Tuning a minibinder against a Deinococcus SH3 domain-containing protein

A phenylalanine stands out at this site, sharing a beta strand with a tryptophan and surrounded by aliphatic and basic side chains. It belongs to an SH3 domain-containing protein from Deinococcus, the target for an 82-residue minibinder. All structures here are computed, and each outcome reflects how a prediction model rates the interface, with nothing measured.

Target sequence: MLLTSSFASAATVTLQRGQTGMLGRQQVTVISVQDNRCPMNARCIRAGELIAKVLVKQEGRWRFLTLQTPENAGTVWAGLRIADAAGKLTTDRTPVQITFTDEKLSTR

Starting binder: EVSLNIGDYEVKIKQVSDYEFEYTFIDKDGEPILTIYEYSDGSYKHILKPAKSVKEASLEQKGNDFTLYINGKPINLVFESQ

Co-folded model of the target and the binder:
Amino acid sequence: MLLTSSFASAATVTLQRGQTGMLGRQQVTVISVQDNRCPMNARCIRAGELIAKVLVKQEGRWRFLTLQTPENAGTVWAGLRIADAAGKLTTDRTPVQITFTDEKLSTR
Amino acid sequence: EVSLNIGDYEVKIKQVSDYEFEYTFIDKDGEPILTIYEYSDGSYKHILKPAKSVKEASLEQKGNDFTLYINGKPINLVFESQ
Repeated sequence: MLLTSSFASAATVTLQRGQTGMLGRQQVTVISVQDNRCPMNARCIRAGELIAKVLVKQEGRWRFLTLQTPENAGTVWAGLRIADAAGKLTTDRTPVQITFTDEKLSTR
Repeated sequence: EVSLNIGDYEVKIKQVSDYEFEYTFIDKDGEPILTIYEYSDGSYKHILKPAKSVKEASLEQKGNDFTLYINGKPINLVFESQ
């Protein structure tokens, strides 16, 4: 019997700072976000990055992870990554929404 | 400030600056028993406080891996950055 599971496609979850959600078997809580990206409605010398500190619970283990998008060269796969982060505007007052995935991307 | 549970402990996390954090572990009786300080250079320090519910406590650190022992029970705790 071939098992075609729902795990054939990567899971995703979208969270703001302070929110908890499930990413496959990982329970993810966003602790802090430092959004240093250039806003979409501005021009900047550099594109910048978004840095998120998260707590991940899986299989009785707790891990505090610092994740970044775009990822640094040599980033070690830790079971999840930032797949996308909502675009930033200079007038934004709400916490950014961050999409996490458990799918490891091919190196490019 | 964010509050969450790790094992039997409530953990309150306070961001003190852009890159500095305080993690306060609170037991079932509401007693703070451990504070971990994360500094901007990526270093950590900790303070264990005696509490009535805690007869023994220790914090073992190997690099960024912390194991907290409370009355002989370990909590596996890992701090990582990329």

That phenylalanine is the target's Phe64. The binder's eighth strand pairs with the target backbone from Trp62 to Thr66, while its first four strands contribute side chains to the surface around Phe64. Every swap is in the binder, and each mutant is built on and compared with the working design, meaning the best so far.

L4F/F79Y/Q82L comes first. Leu4 in strand 1 rests on the target's Leu55, Phe79 in strand 8 meets its Phe64, and the terminal Gln82 makes a backbone hydrogen bond to its Thr66 and touches Thr75. The mutant ranks worse. The model cannot place it confidently, so there are no reliable contacts to single out a culprit.

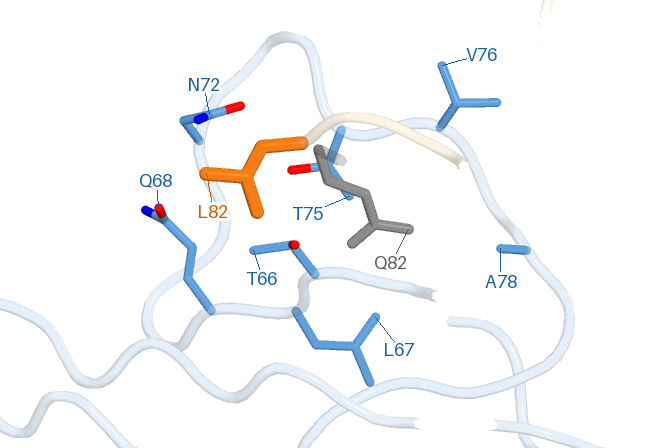
Q82L near the target's Thr66 and Thr75, with the old side chain in gray, the new one in orange and target residues in blue. Dashes in these pictures mark polar contacts in a single prediction; the description keeps to bonds found in a majority of the models.

S17T adds a methyl group to a strand 2 serine with no lasting target contact. Predicted binding is essentially unchanged. Threonine stays clear of the target too, and the swap is not kept.

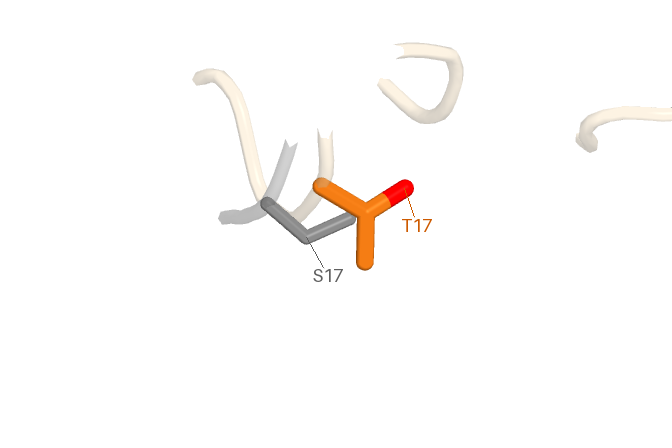
S17T, with no target residue close enough to draw.

In G7L/L77K/E80D, loop residue Gly7 grazes the target's Trp62, and Leu77 in strand 8 grazes Trp62 and Phe64. Glu80 forms a salt bridge with the target's Arg63, touches Leu65 and bonds to the backbone of Phe64 and Thr66. The calculation strongly disfavors this set and finds no dependable binding mode. A charge beside the aromatic rings or a shorter reach toward Arg63 could be responsible.

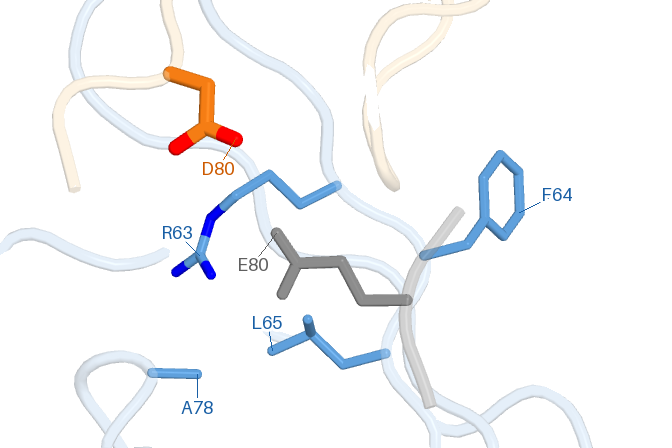
E80D laid onto the earlier design's pose, beside the target's Arg63, Phe64 and Leu65.

I13V/F21M/E38M/L77R spans the sheet. Ile13 in strand 2 contacts the target's Ile31 and Phe64, Phe21 in strand 3 lies against its Ser32 and Lys53, and Glu38 in strand 4 pairs with that lysine's charge; Leu77 sits lightly by the rings. The mutant ranks far worse, with its placement uncertain. Giving up hydrophobic bulk and a charge pair together may be too much.

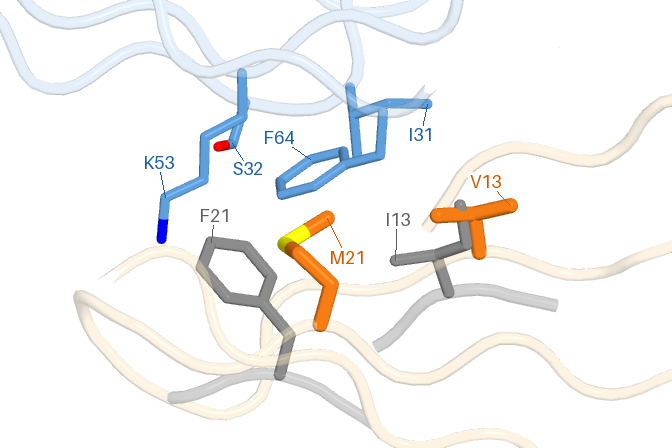
F21M and I13V with the target's Ile31, Ser32, Lys53 and Phe64.

L4Y/N5R/I6V/E38Q mostly concerns strand 1, where Leu4 meets the target's Leu55, Asn5 brushes its Trp62, and Ile6 touches both plus Phe64. It also neutralizes Glu38, partner to the target's Lys53. Binding is predicted to weaken sharply. No trustworthy complex emerges, though reshaping neighboring hydrophobic contacts plausibly spoils the fit.

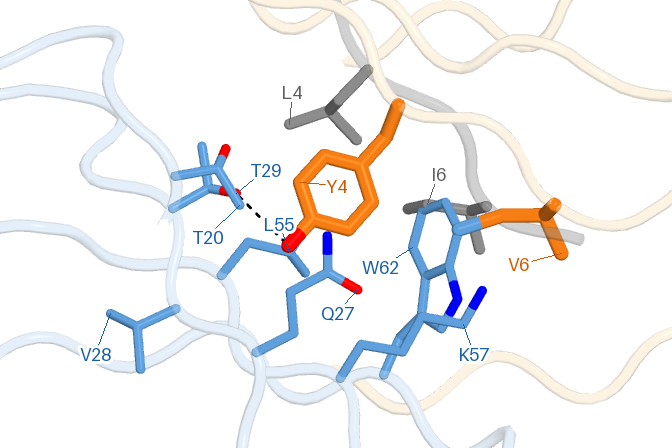
L4Y and I6V near the target's Thr29, Leu55 and Trp62.

L4D/I6M/F79Y replaces three binder residues that cover the target's Leu55, Trp62 and Phe64 between them. It too ranks much worse and cannot be docked with confidence. Burying aspartate against leucine is generally costly, but that swap is not isolated here.

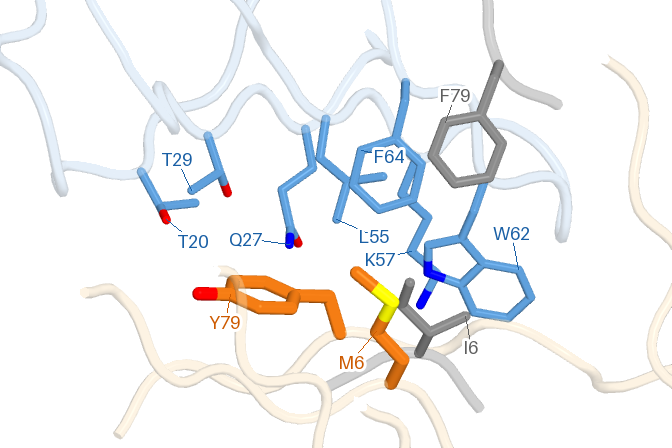
I6M and F79Y laid onto the earlier design's pose, near the target's Leu55, Trp62 and Phe64.

E38F/V78F/F79Y/E80Y puts aromatics at Glu38, the partner of the target's Lys53, and along the pairing strand. There Val78 bonds to the backbone of the target's Trp62 and Phe64 and leans on Arg63, Phe79 meets Phe64, and Glu80 bridges to Arg63. The result is heavily disfavored, with no reliable pose. Both salt bridges become impossible, and the rings may crowd the strand pairing.

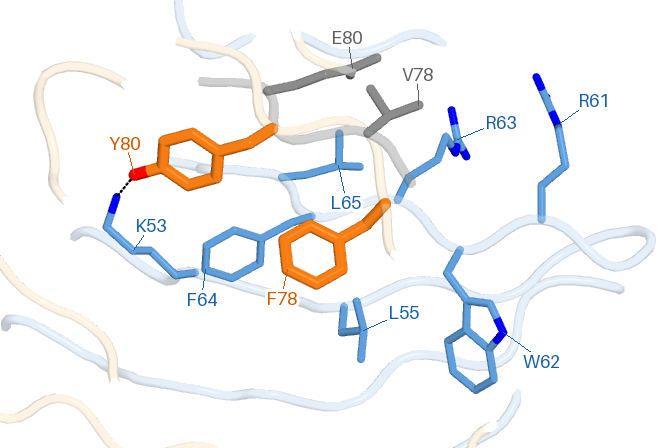
V78F and E80Y along the target's Trp62, Arg63, Phe64 and Leu65.

Q15E charges a strand 2 glutamine that only skims the target's Ser32. The ranking hardly moves. Glutamate skims the same serine, and binder Tyr19 picks up the target's Ile51 to no evident benefit. The starting sequence stays.

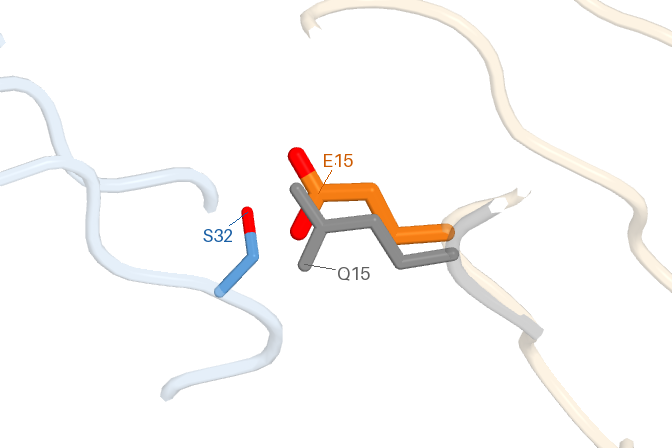
Q15E beside the target's Ser32.

Y23W enlarges the strand 3 ring that lies on the target's Phe64. This is predicted to strengthen binding, and it becomes the working design. Trp23 keeps that contact while its neighbors rearrange: binder Leu4, Phe21 and Glu38 gain the target's Trp62, Ile31 and Phe64 respectively, and Ile6 leaves Leu55 and Phe64. The broader indole probably fills this hydrophobic patch better, and as the only swap it earns the credit.

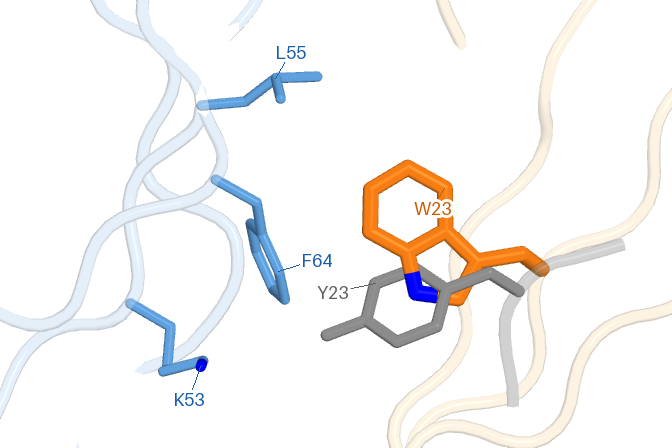
Y23W with the target's Lys53, Leu55 and Phe64.

S43K changes a loop serine that has no steady partner on the target. The mutant ranks worse. Lys43 finds no partner either, and binder Glu38 loses its salt bridge to the target's Lys53. Extra positive charge may be unwelcome facing a basic site, although the effect would be indirect.

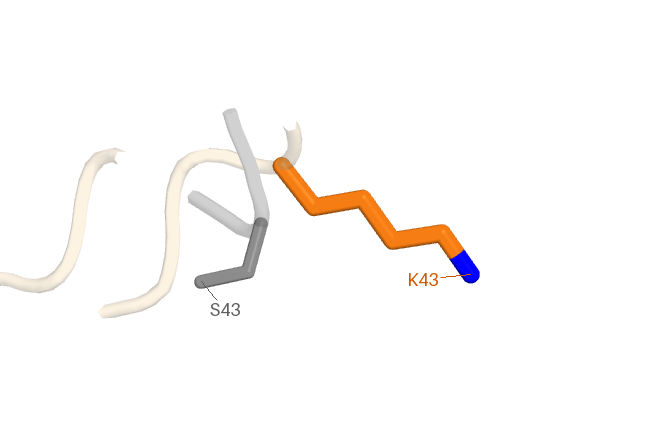
S43K, with no target residue within drawing range.

Q15E/I36L/A57Y revisits the glutamine by the target's Ser32 and alters residues in strands 4 and 6 that make no regular target contact. The calculation favors it, and all three swaps carry forward. Their own contacts stay as they were, but binder Val2 reaches the target's Gly18, Trp23 reaches Leu55, and Ser40 hydrogen-bonds to Lys53 as the Glu38 salt bridge disappears. Since Q15E alone was neutral earlier, the other swaps or the combination may be adjusting how the sheet sits.

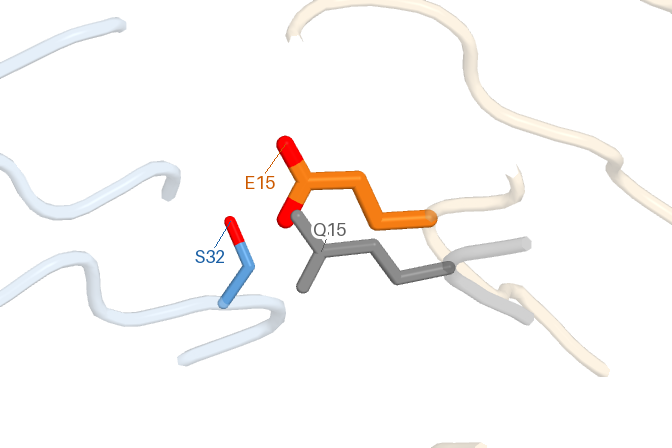
Q15E, from the triple mutant, next to the target's Ser32.

G7D/S17T/Q61H/S81P involves two loop residues and one each in strands 2 and 6, none in steady contact with the target at this stage. It ranks better and takes over as the working design. Asp7 brushes the target's Trp62, while binder Leu4 gains Thr29 and Asn76 gains Arg61. Proline might stiffen the end of the pairing strand, but no swap can be credited individually.

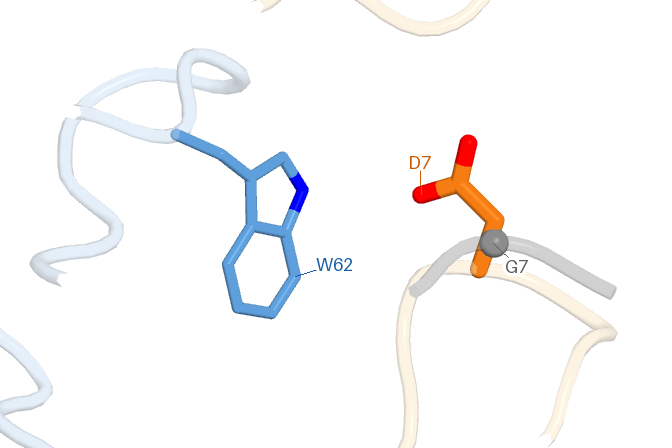
G7D near the target's Trp62.

H46M/P50E/S53K alters two loop residues and a strand 5 proline, all without lasting target contacts. Predicted binding falls steeply. The new side chains also stay off the target, and binder Ser40 loses its hydrogen bond to the target's Lys53. The contacts hardly explain so large a drop; a disturbance of the binder's fold is one possibility.

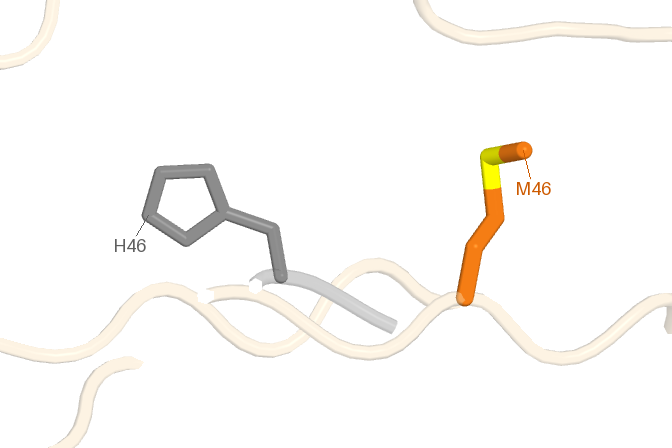
H46M with the old binder laid onto the new pose and no target residue near enough to show.

E15D/D65M/V78L changes Glu15, which skims the target's Ser32 and Gln34, Asp65 in strand 7, now salt-bridged to its Arg61, and Val78 in the pairing strand. The calculation disfavors the mutant. Asp15 settles against Ser32 and Leu78 preserves valine's backbone bonds and Arg63 contact, but Met65 only grazes Arg61. The lost charge pair is the likeliest cause.

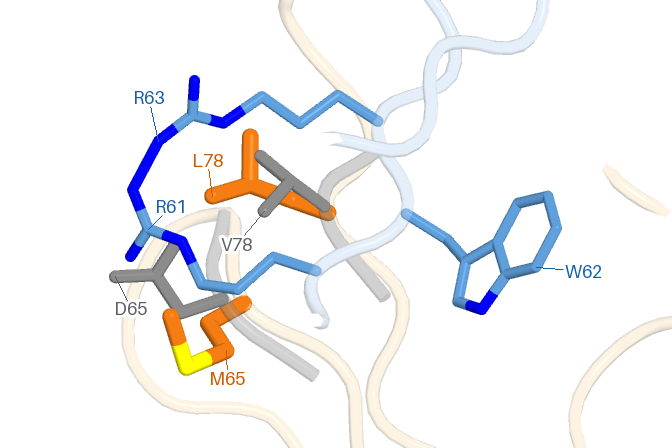
V78L and D65M with the target's Arg61, Trp62 and Arg63.

In L4F/I26K/E80I, Leu4 lies across the target's Thr29, Leu55 and Trp62, and Ile26 in strand 3 is off the interface. Glu80 by now just touches the target's Leu65 and bonds to the Phe64 backbone. This mutant ranks far worse. Ile80 retains those contacts and adds the target's Trp77, but Phe4 loses Thr29. Binder Phe21, Trp23 and Ser40 also part from the target's Ser32, Leu55 and Lys53 respectively, suggesting a shifted sheet, perhaps from the bulkier Phe4 or the charge at 26.

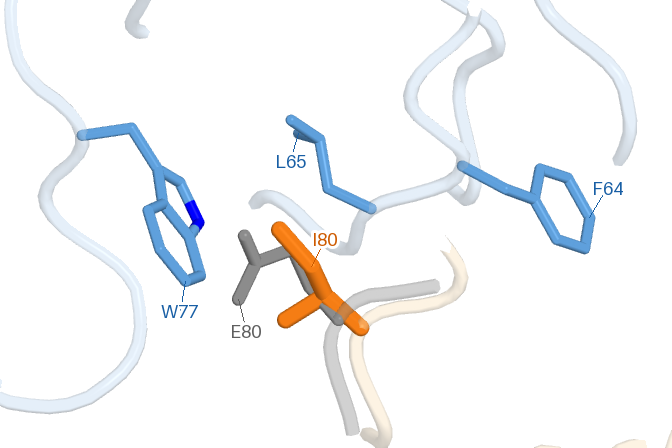
E80I among the target's Phe64, Leu65 and Trp77.

D7E/I13M/F21L/W23Y covers Asp7 by the target's Trp62, Ile13 on its Ile31, Phe21 across Ile31, Ser32, Lys53 and Phe64, and Trp23 on Leu55 and Phe64. It is predicted to weaken binding greatly. Among the target's residues, Leu21 keeps only Lys53 and Tyr23 only Phe64. Met13 spreads onto Leu55 and Phe64, and binder Glu15 and Asp18 engage Lys53, while Glu38, Ser40 and Asn76 lose contacts. The gains apparently cannot make up for shrinking both central aromatics.

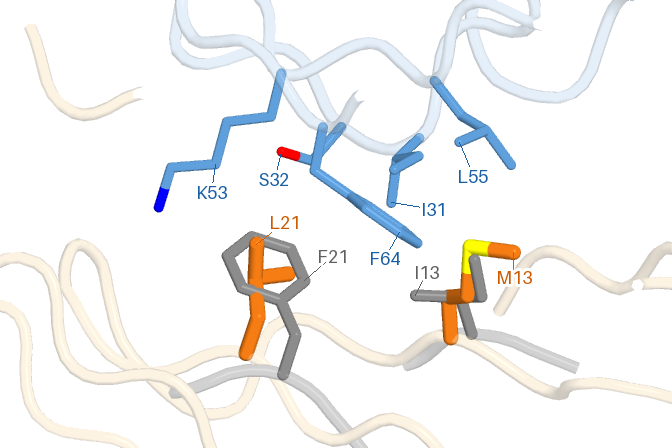
F21L and I13M facing the target's Ile31, Ser32, Lys53, Leu55 and Phe64.

E80Y alone replaces the glutamate that touches the target's Leu65 and bonds to its Phe64 backbone. The calculation is about indifferent, so glutamate stays. Tyr80 lies on the target's Arg63 and Leu65 without the backbone bond, while binder Leu4 loses Trp62 and Ser40 loses Lys53. New packing may offset those losses.

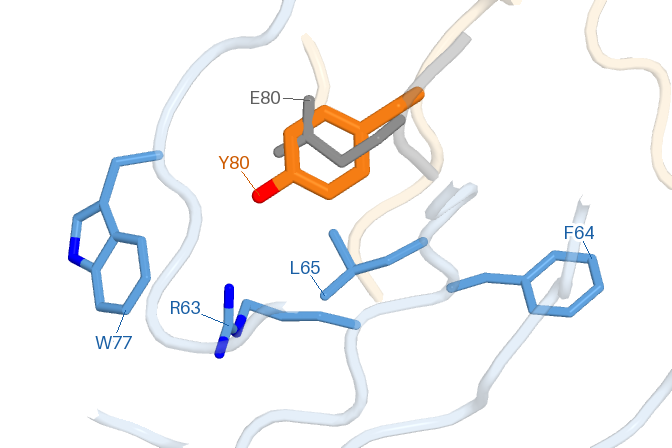
E80Y by the target's Arg63, Phe64, Leu65 and Trp77.

S53K on its own changes a binder loop serine away from the interface. It ranks about level, makes no steady contact and is not adopted. The earlier drop with H46M/P50E/S53K therefore probably involves the other two swaps.

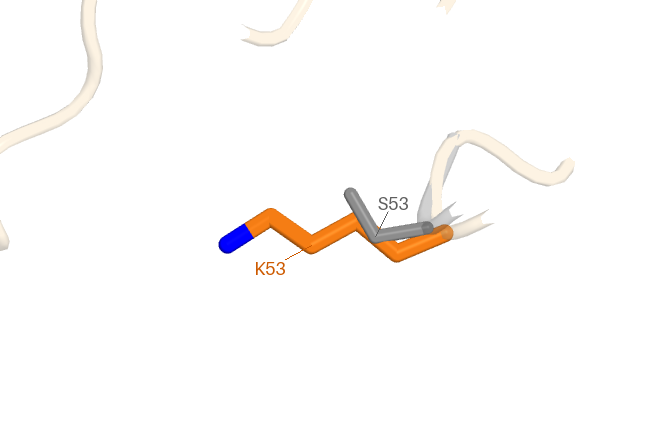
S53K, with no target residue close enough to appear.

L4M/F21L/L77F changes Leu4 on the target's Thr29, Leu55 and Trp62, Phe21 across its Ile31, Ser32, Lys53 and Phe64, and Leu77 at the fringe of Trp62. The mutant is strongly disfavored. Met4 keeps leucine's partners, Phe77 presses on Trp62, and binder Glu80 regains its salt bridge to the target's Arg63. However, Leu21 gives up Ser32 and Lys53, and binder Val2 and Asn76 slip off the target's Gly18 and Arg61. Leucine again seems too small to span what Phe21 covers.

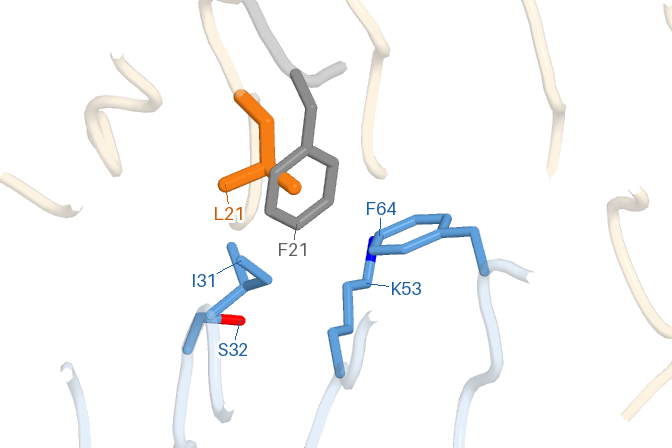
F21L with the target's Ile31, Ser32, Lys53 and Phe64.

The best design overall carries G7D/Q15E/S17T/Y23W/I36L/A57Y/Q61H/S81P. It ranks far better than the start, with a confidently predicted interface.

Final binder: EVSLNIDDYEVKIKEVTDYEFEWTFIDKDGEPILTLYEYSDGSYKHILKPAKSVKEYSLEHKGNDFTLYINGKPINLVFEPQ

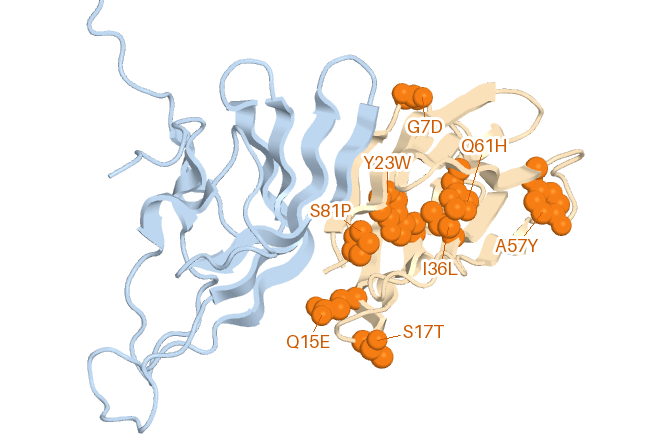
The final complex, with the target in pale blue, the binder in pale orange and side chains that differ from the start as orange spheres.

The predictions favor a binder that pairs a strand with the target's Trp62 to Phe64, here through Asn76, Val78 and Glu80, and covers the neighboring hydrophobic surface. Tryptophan at binder position 23, over the target's Phe64 and Leu55, has the clearest support. Phe21, Phe79 and the aliphatic Leu4, Ile6 and Ile13 complete that cover. Every mutant altering one of those five ranks worse, though always with other swaps present.

Around the rim, the predictions favor keeping an acid at binder position 65 for the target's Arg61. The target's Lys53 can take a hydrogen bond from binder Ser40 in place of a salt bridge, and binder position 80 accepts glutamate or tyrosine. They argue against smaller side chains at binder positions 21 and 23, lysine at 43, and probably charges within the hydrophobic patch. Positions off the interface also need care, since swaps there move the ranking in both directions.